# Nanobody mutants against RamA

The target is the putative transcriptional activator RamA from Bacillota, or possibly one domain of it.

Target sequence: MKGGGNMDIMKSFNLAIDYIEDNLTDELDEKEITRITGYSFPIFSRIFSIVSGYSLSEYIRLRKMTKAAIDLKNSDKRIIDIAIKYDYNSQDSFALAFKSFHKLTPG

Starting nanobody, numbered sequentially rather than by an antibody scheme: DVQLQESGGGLVQAGGSLRLSCAASGSLEFYLWVGWWRQAPGKEREFVARIQFGGFTKLADSVKGRFTISIDSAENTLALQMNRLKPEDTAVYYCFAMFPFDYWGQGTQVTVSS

The two are predicted to dock like this:
């Protein structure tokens, strides 16, 4: 089957999703996204927005906060420890981001 | 607002088969990926299988060749066909969807007796 473009975009999108999910505790690397997807970062960011409906940066933020919420619910870890785990430089910056996240989630 | 409900669990002898289903309140074609995780008593929840955007599937090494994951678009259900079941497959199986929030079902018990 000669289908090229759409299958390549779908594969690239899925590889980026996998990379993001595997690296939520680290700062994400634009060069690695380019290597994985085969698109320049600006082009891939636009593709990501069209396919997912979220900007790449917003998607990453939502995933980090989703995992952080699970960590808070399922452990007795301190908030500062969770902030460090998800690459926030202070408890206060994490708390602000987390508060904004709760405005977006149902229930 | 997405709800997931598993069915099809039960007791089965080793070597047997089960088919799990997961009904979703939202269209499964809009999820970034959907799949199954499982949790045995005293163990961490572990990945079993998923379908990603475009229909691409991935399975955990421990179930490759035995399990098959699929979506029935007409029924809007996610299925996990489990063949040649082993006692090690005993666990609560959870339906999962990412969009981009995590949505989990309540789980269905699978018990494989020797």
């Amino acid at each position: 089957m000669k289908g090229g473009g759409n299958m390549d975009i779908m594969k690239s999108f899925n590889l980026a999703i996998d990379y993001i999910e595997d690296n939520l505790t680290d700062e994400l690397d634009e060069k690695e996204i380019t290597r994985i997807t085969g698109y320049s970062f600006p082009i891939f960011s636009r593709i990501f927005s069209i396919v997912s409906g979220y900007s790449l940066s917003e998607y990453i933020r939502l995933r980090k906060m989703t995992k952080a919420a699970i960590d808070l619910k399922n452990s007795d870890k301190r908030i500062i420890d969770i902030a460090i785990k998800y690459d926030y430089n202070s408890q206060d910056s994490f708390a602000l981001a987390f508060k904004s996240f709760h405005k977006l989630t149902p229930g | 607002d997405v709800q997931l409900q598993e069915s099809g669990g039960g007791l089965v002898q080793a070597g047997g088969s089960l088919r799990l289903s997961c009904a979703a309140s939202g269209s499964l074609e809009f999820y970034l990926w959907v799949g199954w995780w499982r949790q045995a008593p005293g163990k961490e929840r572990e990945f079993v299988a998923r379908i990603q955007f475009g229909g691409f599937t991935k399975l955990a090494d421990s179930v490759k060749g035995r399990f098959t994951i699929s979506i029935d678009s007409a029924e809007n259900t996610l299925a996990l066909q489990m063949n040649r079941l082993k006692p090690e497959d005993t666990a609560v199986y959870y339906c999962f969807a990412m969009f981009p929030f995590d949505y989990w079902g309540q789980g269905t018990q699978v018990t494989v007796s020797s």

All structures and effects described here come from computational prediction, not from measurement.

## 1. L32Q, R50Y, F56Y, F101Y

Once these changes are made, the binder is predicted to grip the target far more loosely than its parent, the starting design. The mutant cannot be placed reliably, so its contacts are unknown. Likely costs are R50's salt bridge to target D18 and added polarity where L32 meets target F13 and Y59. The parent is kept.

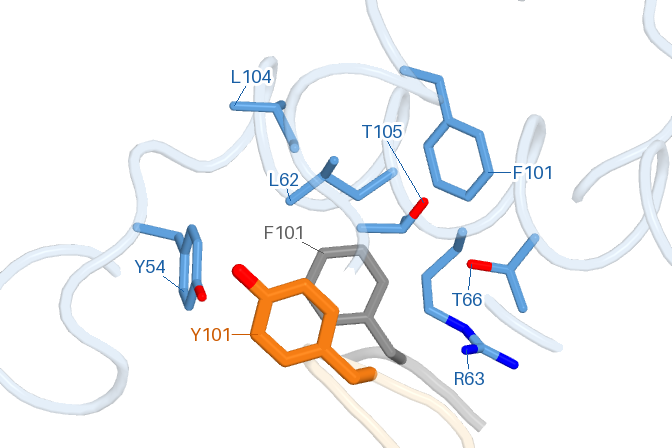
Binder F101Y overlaid on the parent's pose near target F101 and T105, with the old side chain gray, the new one orange and target residues blue. These views use one predicted model apiece and draw its polar contacts as dashes; the text follows the consensus of the predictions, so the two can differ.

## 2. R50N, K58R, D102L

These changes seem to diminish predicted affinity sharply, leaving no dependable pose. K58R conserves a charge near target D18, but R50N removes one. D102L removes the carboxylate that pairs with target R63 and K67. Losing salt bridges in both CDR2 and CDR3 plausibly explains the drop, and the parent stays.

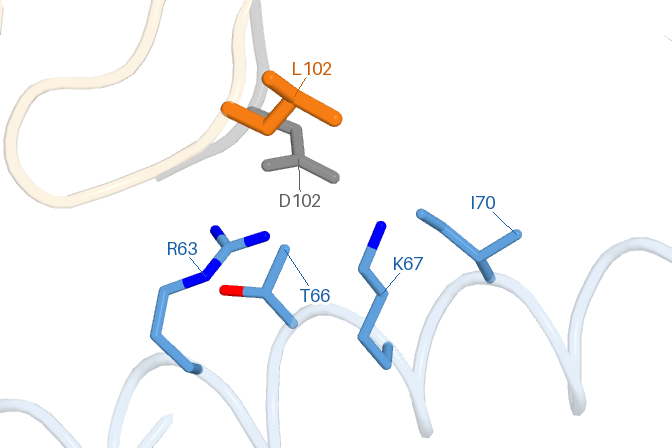
Binder D102L overlaid on the parent's pose near target R63, T66 and K67.

## 3. R50E, F53Q, M98W, P100E

With these changes, the binder may well bind much less avidly, according to the prediction. Its position is unresolved. R50E would set an acid against target D18, while F53Q and P100E put polar groups at largely hydrophobic sites: target M10, F13 and V51, and target Y54, Y59 and L62, respectively. None is carried forward.

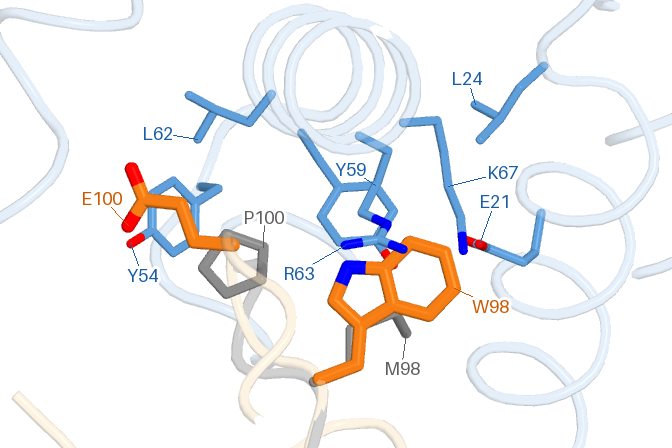
Binder M98W and P100E overlaid on the parent's pose near target Y59, L62 and R63.

## 4. Q52R, F53I

Once both changes are made, the predicted grip is far looser, and the docking is uncertain. In the parent, Q52 lies against target N14 and hydrogen-bonds to D18. Arginine might suit that acid in charge yet be too long for the site, although F53I could also be responsible. The parent stands.

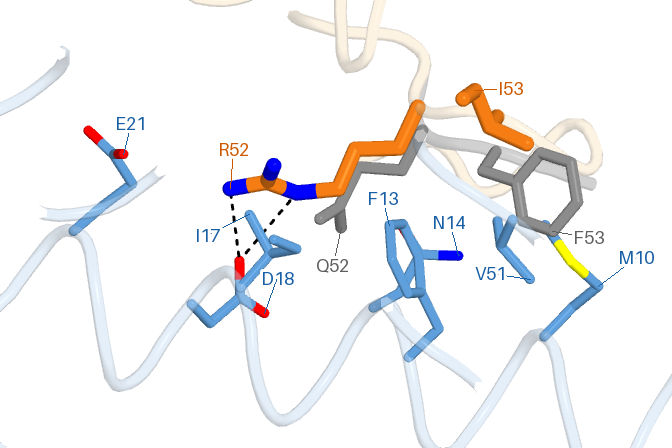
Binder F53I and Q52R near target F13, N14 and D18.

## 5. F53H, G54S, M98A

This combination seems to diminish computed affinity greatly, and no convincing complex emerges. Histidine is a more polar partner for target M10, F13 and V51, serine adds bulk where glycine only grazes M10, and alanine probably cannot reach target R63. Any of these could contribute, and all are discarded.

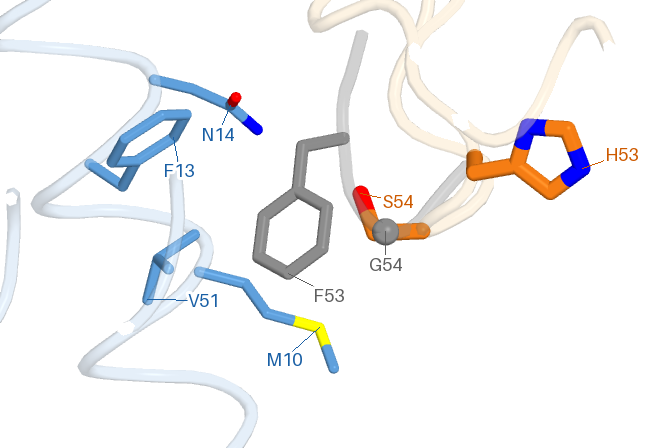
Binder F53H and G54S overlaid on the parent's pose near target M10, F13 and V51.

## 6. K58N, M98R

With this pair, the binder is predicted to bind more avidly. R98 in CDR3 still rests on target R63, despite their like charges, and adds a salt bridge to target E21. That gain presumably outweighs the loss of the K58 bridge and Q52 hydrogen bond to target D18, and of D102's packing on target T66. This mutant becomes the parent.

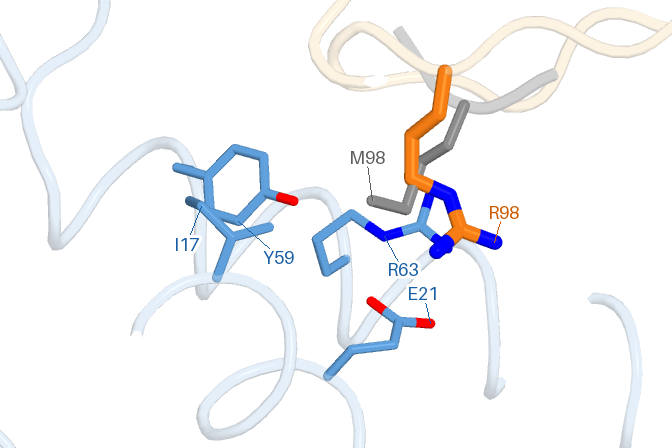
Binder M98R near target E21 and R63.

## 7. F53S, F56E, F99L, D102N

Once these changes are made, the binder is expected to hold the target much more loosely, with no settled orientation. F53S and F56E strip hydrophobic cover from the region around target M10, and D102N neutralizes the partner of target R63. These seem likelier causes than the milder F99L. The parent is retained.

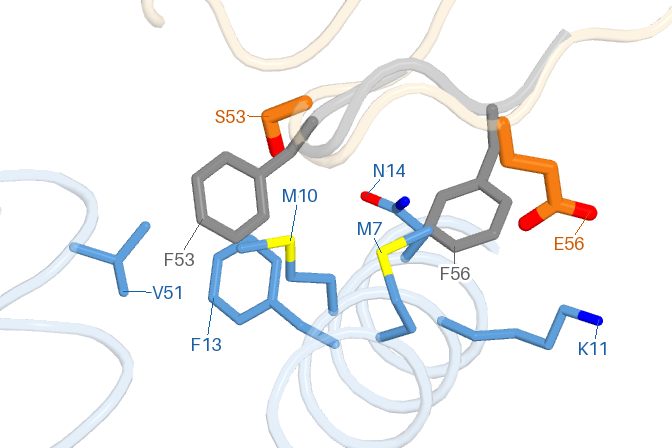
Binder F53S and F56E overlaid on the parent's pose near target M7, M10 and F13.

## 8. L32E, F56H, R98M, P100L

These changes seem to cut modelled affinity steeply. E32 loses target Y59, H56 leaves target M7, M10 and K11 and merely brushes N14, and M98 cannot form the salt bridge to target E21. L100 keeps proline's contacts and adds a backbone hydrogen bond to target T66. This and other gains apparently fail to offset the losses, so the parent stays.

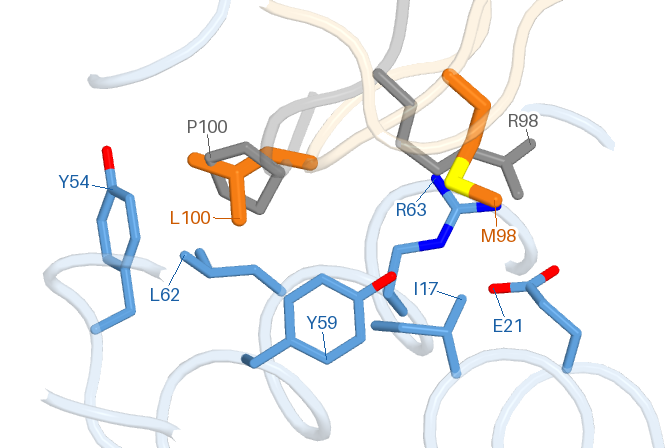
Binder P100L and R98M near target E21, Y59 and R63.

## 9. R50H, F99V, P100L, D102Y

With these changes, the binder may well bind far less avidly in the model, which cannot place it with confidence. R50H and D102Y probably forfeit the salt bridges to target D18 and R63, obscuring any effect of the aliphatic changes beside target Y54. The mutant is set aside.

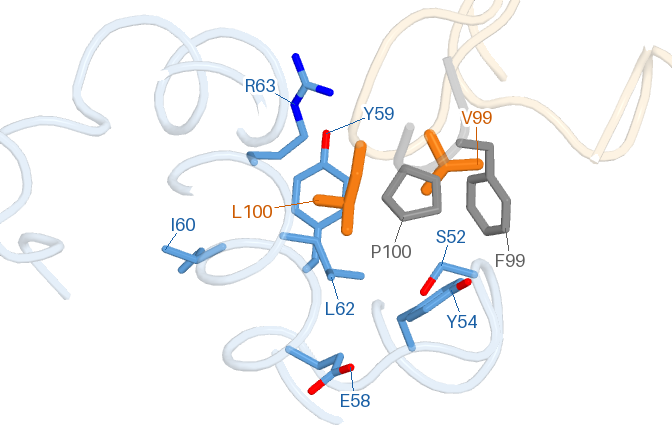
Binder P100L and F99V overlaid on the parent's pose near target S52, Y54 and Y59.

## 10. E29P, F56V, F99L, P100V

Once these changes are made, the binder is predicted to grip more tightly than the parent. V100 keeps the packing on target Y54, Y59 and L62 and the backbone hydrogen bond to R63, and adds another to T66. Unlike proline, valine has a backbone NH to donate, which may help. V56 retains target M10 and K11, L99 retains Y54, and P29 makes no lasting contact. Binder Q52 also regains its bond to target D18. No single change can be credited, and all pass into the new parent.

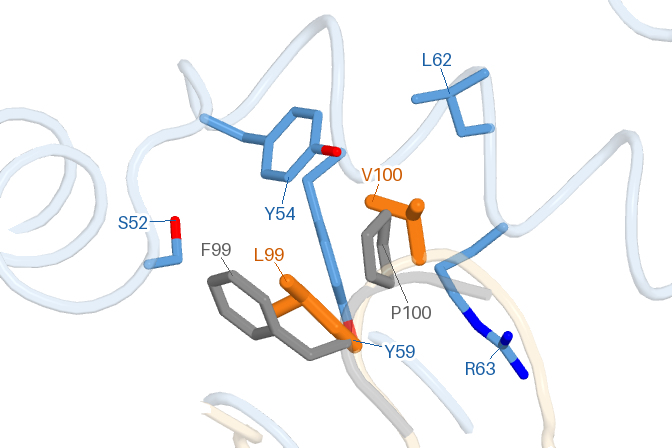
Binder P100V and F99L near target Y54, Y59, L62 and R63.

## 11. F30S, Y31M, F53V

These changes seem to enhance predicted affinity. V53 keeps the backbone hydrogen bond to target N14 and the packing on V51, but loses M10 and F13 in this model. Binder Q52's bond to target D18 also lapses, and CDR1 positions 30 and 31 make no stable contact before or after. The contacts do not explain the gain. The mutant becomes the parent.

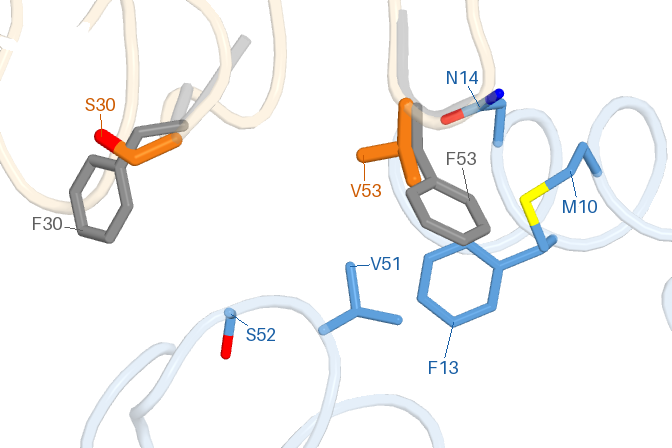
Binder F53V and F30S near target M10, F13, N14 and V51.

## 12. L32V, Q52V, L99W, D102I

With these changes, the binder is expected to bind much less avidly, and its pose is unreliable. D102I removes the salt bridge to target R63, tryptophan may crowd target Y54, and the valines shorten side chains that reach target F48 and N14. The parent is unchanged.

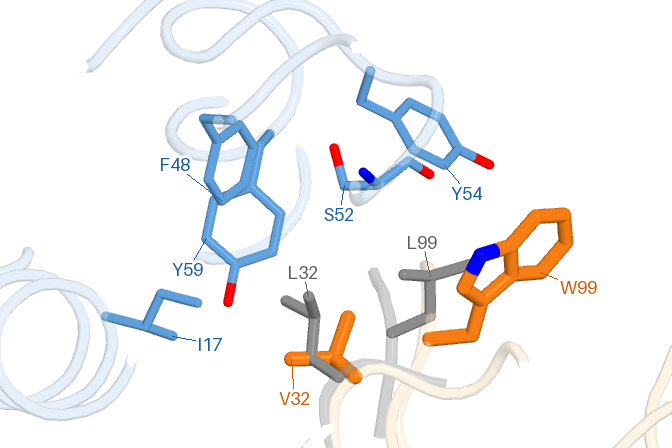
Binder L32V and L99W overlaid on the parent's pose near target F48, Y54 and Y59.

## 13. W33E, Q52L, G55N, F101Q

Once these changes are made, the computed grip is tighter than the parent's. L52 still lies against target N14, and N55 makes no persistent contact. Binder Q101 keeps target F101 but gives up L104, T105 and P106, while binder V100 newly reaches target F101 and L32 trades target I17 for S52. E33 sits near the like-charged target D18, and R98 loses its salt bridge to target E21. These mixed contacts give no clear reason for the improvement. All the changes are carried forward.

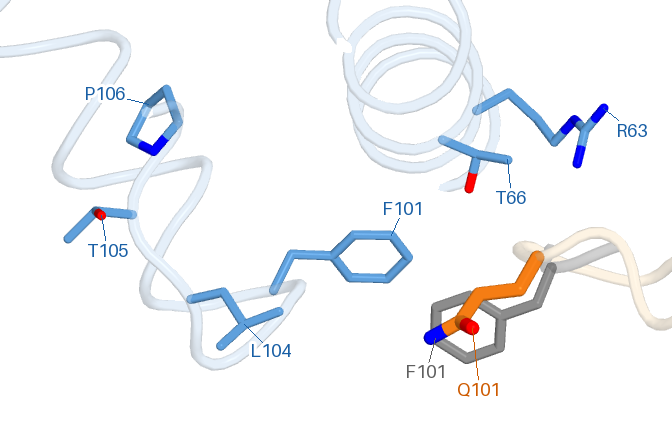
Binder F101Q near target F101, L104, T105 and P106.

## 14. V53G, R98Q, L99M, V100I

This set seems to diminish predicted affinity severely, and the new contacts cannot be read reliably. In the current parent, V53 touches target M10, F13 and V51, packing that glycine cannot supply. R98Q removes the positive charge beside target E21, and I100 may overfill valine's site. The parent is kept.

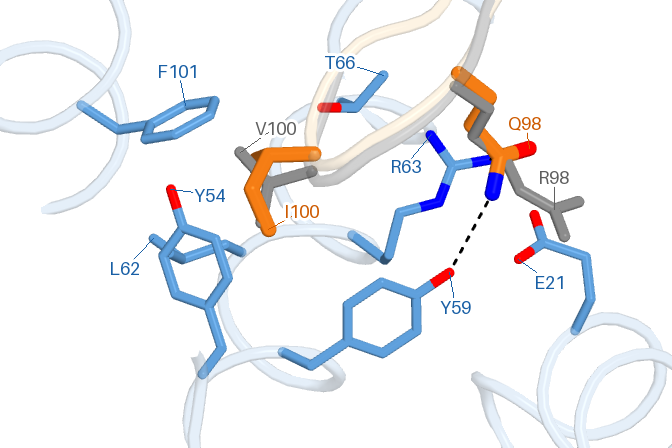
Binder V100I and R98Q near target E21, Y59, L62 and R63.

## 15. L32N, N55L, V100T, D102T

With these changes, the model suggests far less avid binding and yields no trustworthy pose. N32 and T100 would bring polar groups to the aromatic surface around target Y59, and T102 cannot form a salt bridge with target R63. Either effect could be costly, and the parent stays.

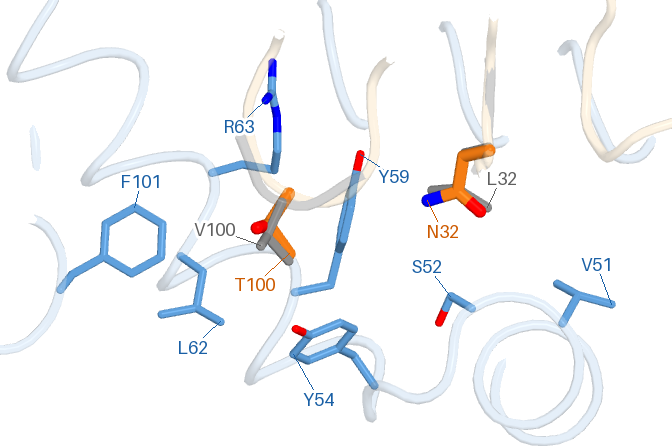
Binder V100T and L32N overlaid on the parent's pose near target Y54, Y59 and L62.

## 16. R50V, L52F, R98S

Once these changes are made, the predicted hold is much looser and the binding mode is undefined. The arginines facing target D18 and E21 are both gone, and phenylalanine may be too bulky against target N14. The mutant is not adopted.

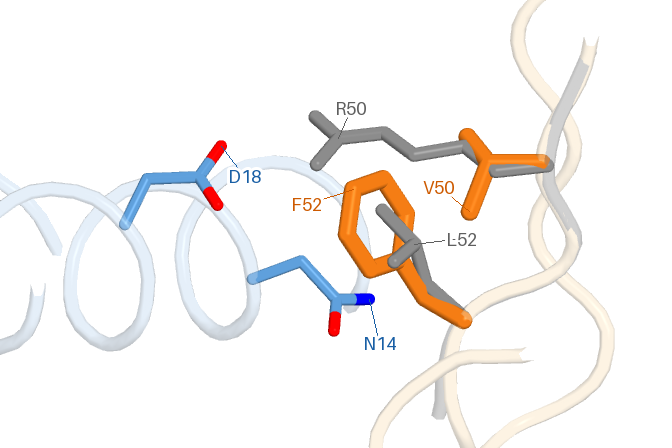
Binder L52F and R50V overlaid on the parent's pose near target N14 and D18.

## 17. L32V, L99R

This pair seems to leave predicted affinity about intact. V32 keeps target Y59 and exchanges F48 and S52 for I17. R99 still lies on target Y54 and adds a hydrogen bond to the backbone of S52, while R98 recovers its salt bridge to target E21. Gains and losses may balance, and the parent is retained.

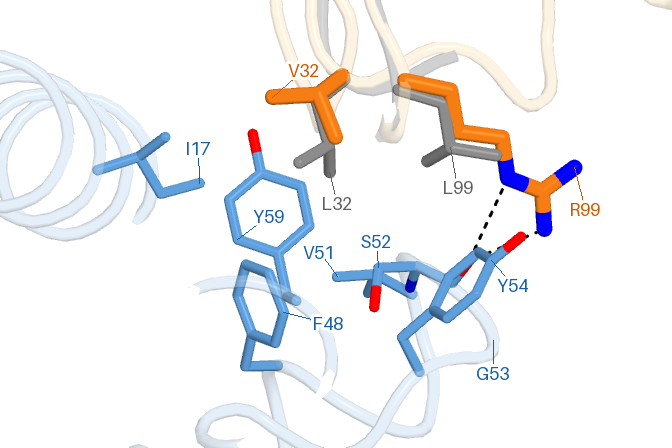
Binder L32V and L99R near target I17, F48, S52 and Y54.

## What the predictions favor

The best design overall is mutant 13, which also carries the changes of mutants 6, 10 and 11. It has a confidently modelled interface and is predicted to bind far better than the starting design.

Final sequence: DVQLQESGGGLVQAGGSLRLSCAASGSLPSMLEVGWWRQAPGKEREFVARILVGNVTNLADSVKGRFTISIDSAENTLALQMNRLKPEDTAVYYCFARLVQDYWGQGTQVTVSS

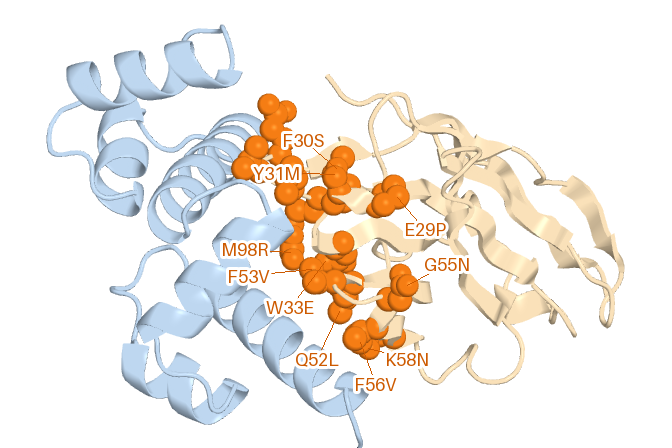
The final complex, with the target pale blue, the binder pale orange and side chains that differ from the start as orange spheres.

Because changes always come in groups, each preference is an inference. The predictions favor binder R50 opposite target D18 and binder D102 opposite target R63: every mutant replacing either is predicted to bind far worse. Binder R98 near target E21 also appears useful, although its salt bridge comes and goes.

Compact hydrophobic side chains suit the main packing sites. Binder V53 and V56 cover the patch formed by target M7, M10, F13 and V51, with binder L52 against target N14. Binder V100 sits among target Y54, Y59, L62 and F101, and leucine or valine at binder position 32 meets target Y59. Backbone hydrogen bonds from binder 53 to target N14, and from binder 100 to target R63 and T66, are worth preserving.

Binder position 99 accepts leucine or arginine against target Y54, and improved designs do without K58 or an aromatic residue at 101. The predictions argue against removing the binder's charges at 50 and 102, placing bulky residues at 52, or putting polar side chains at 32, 53, 56 or 100.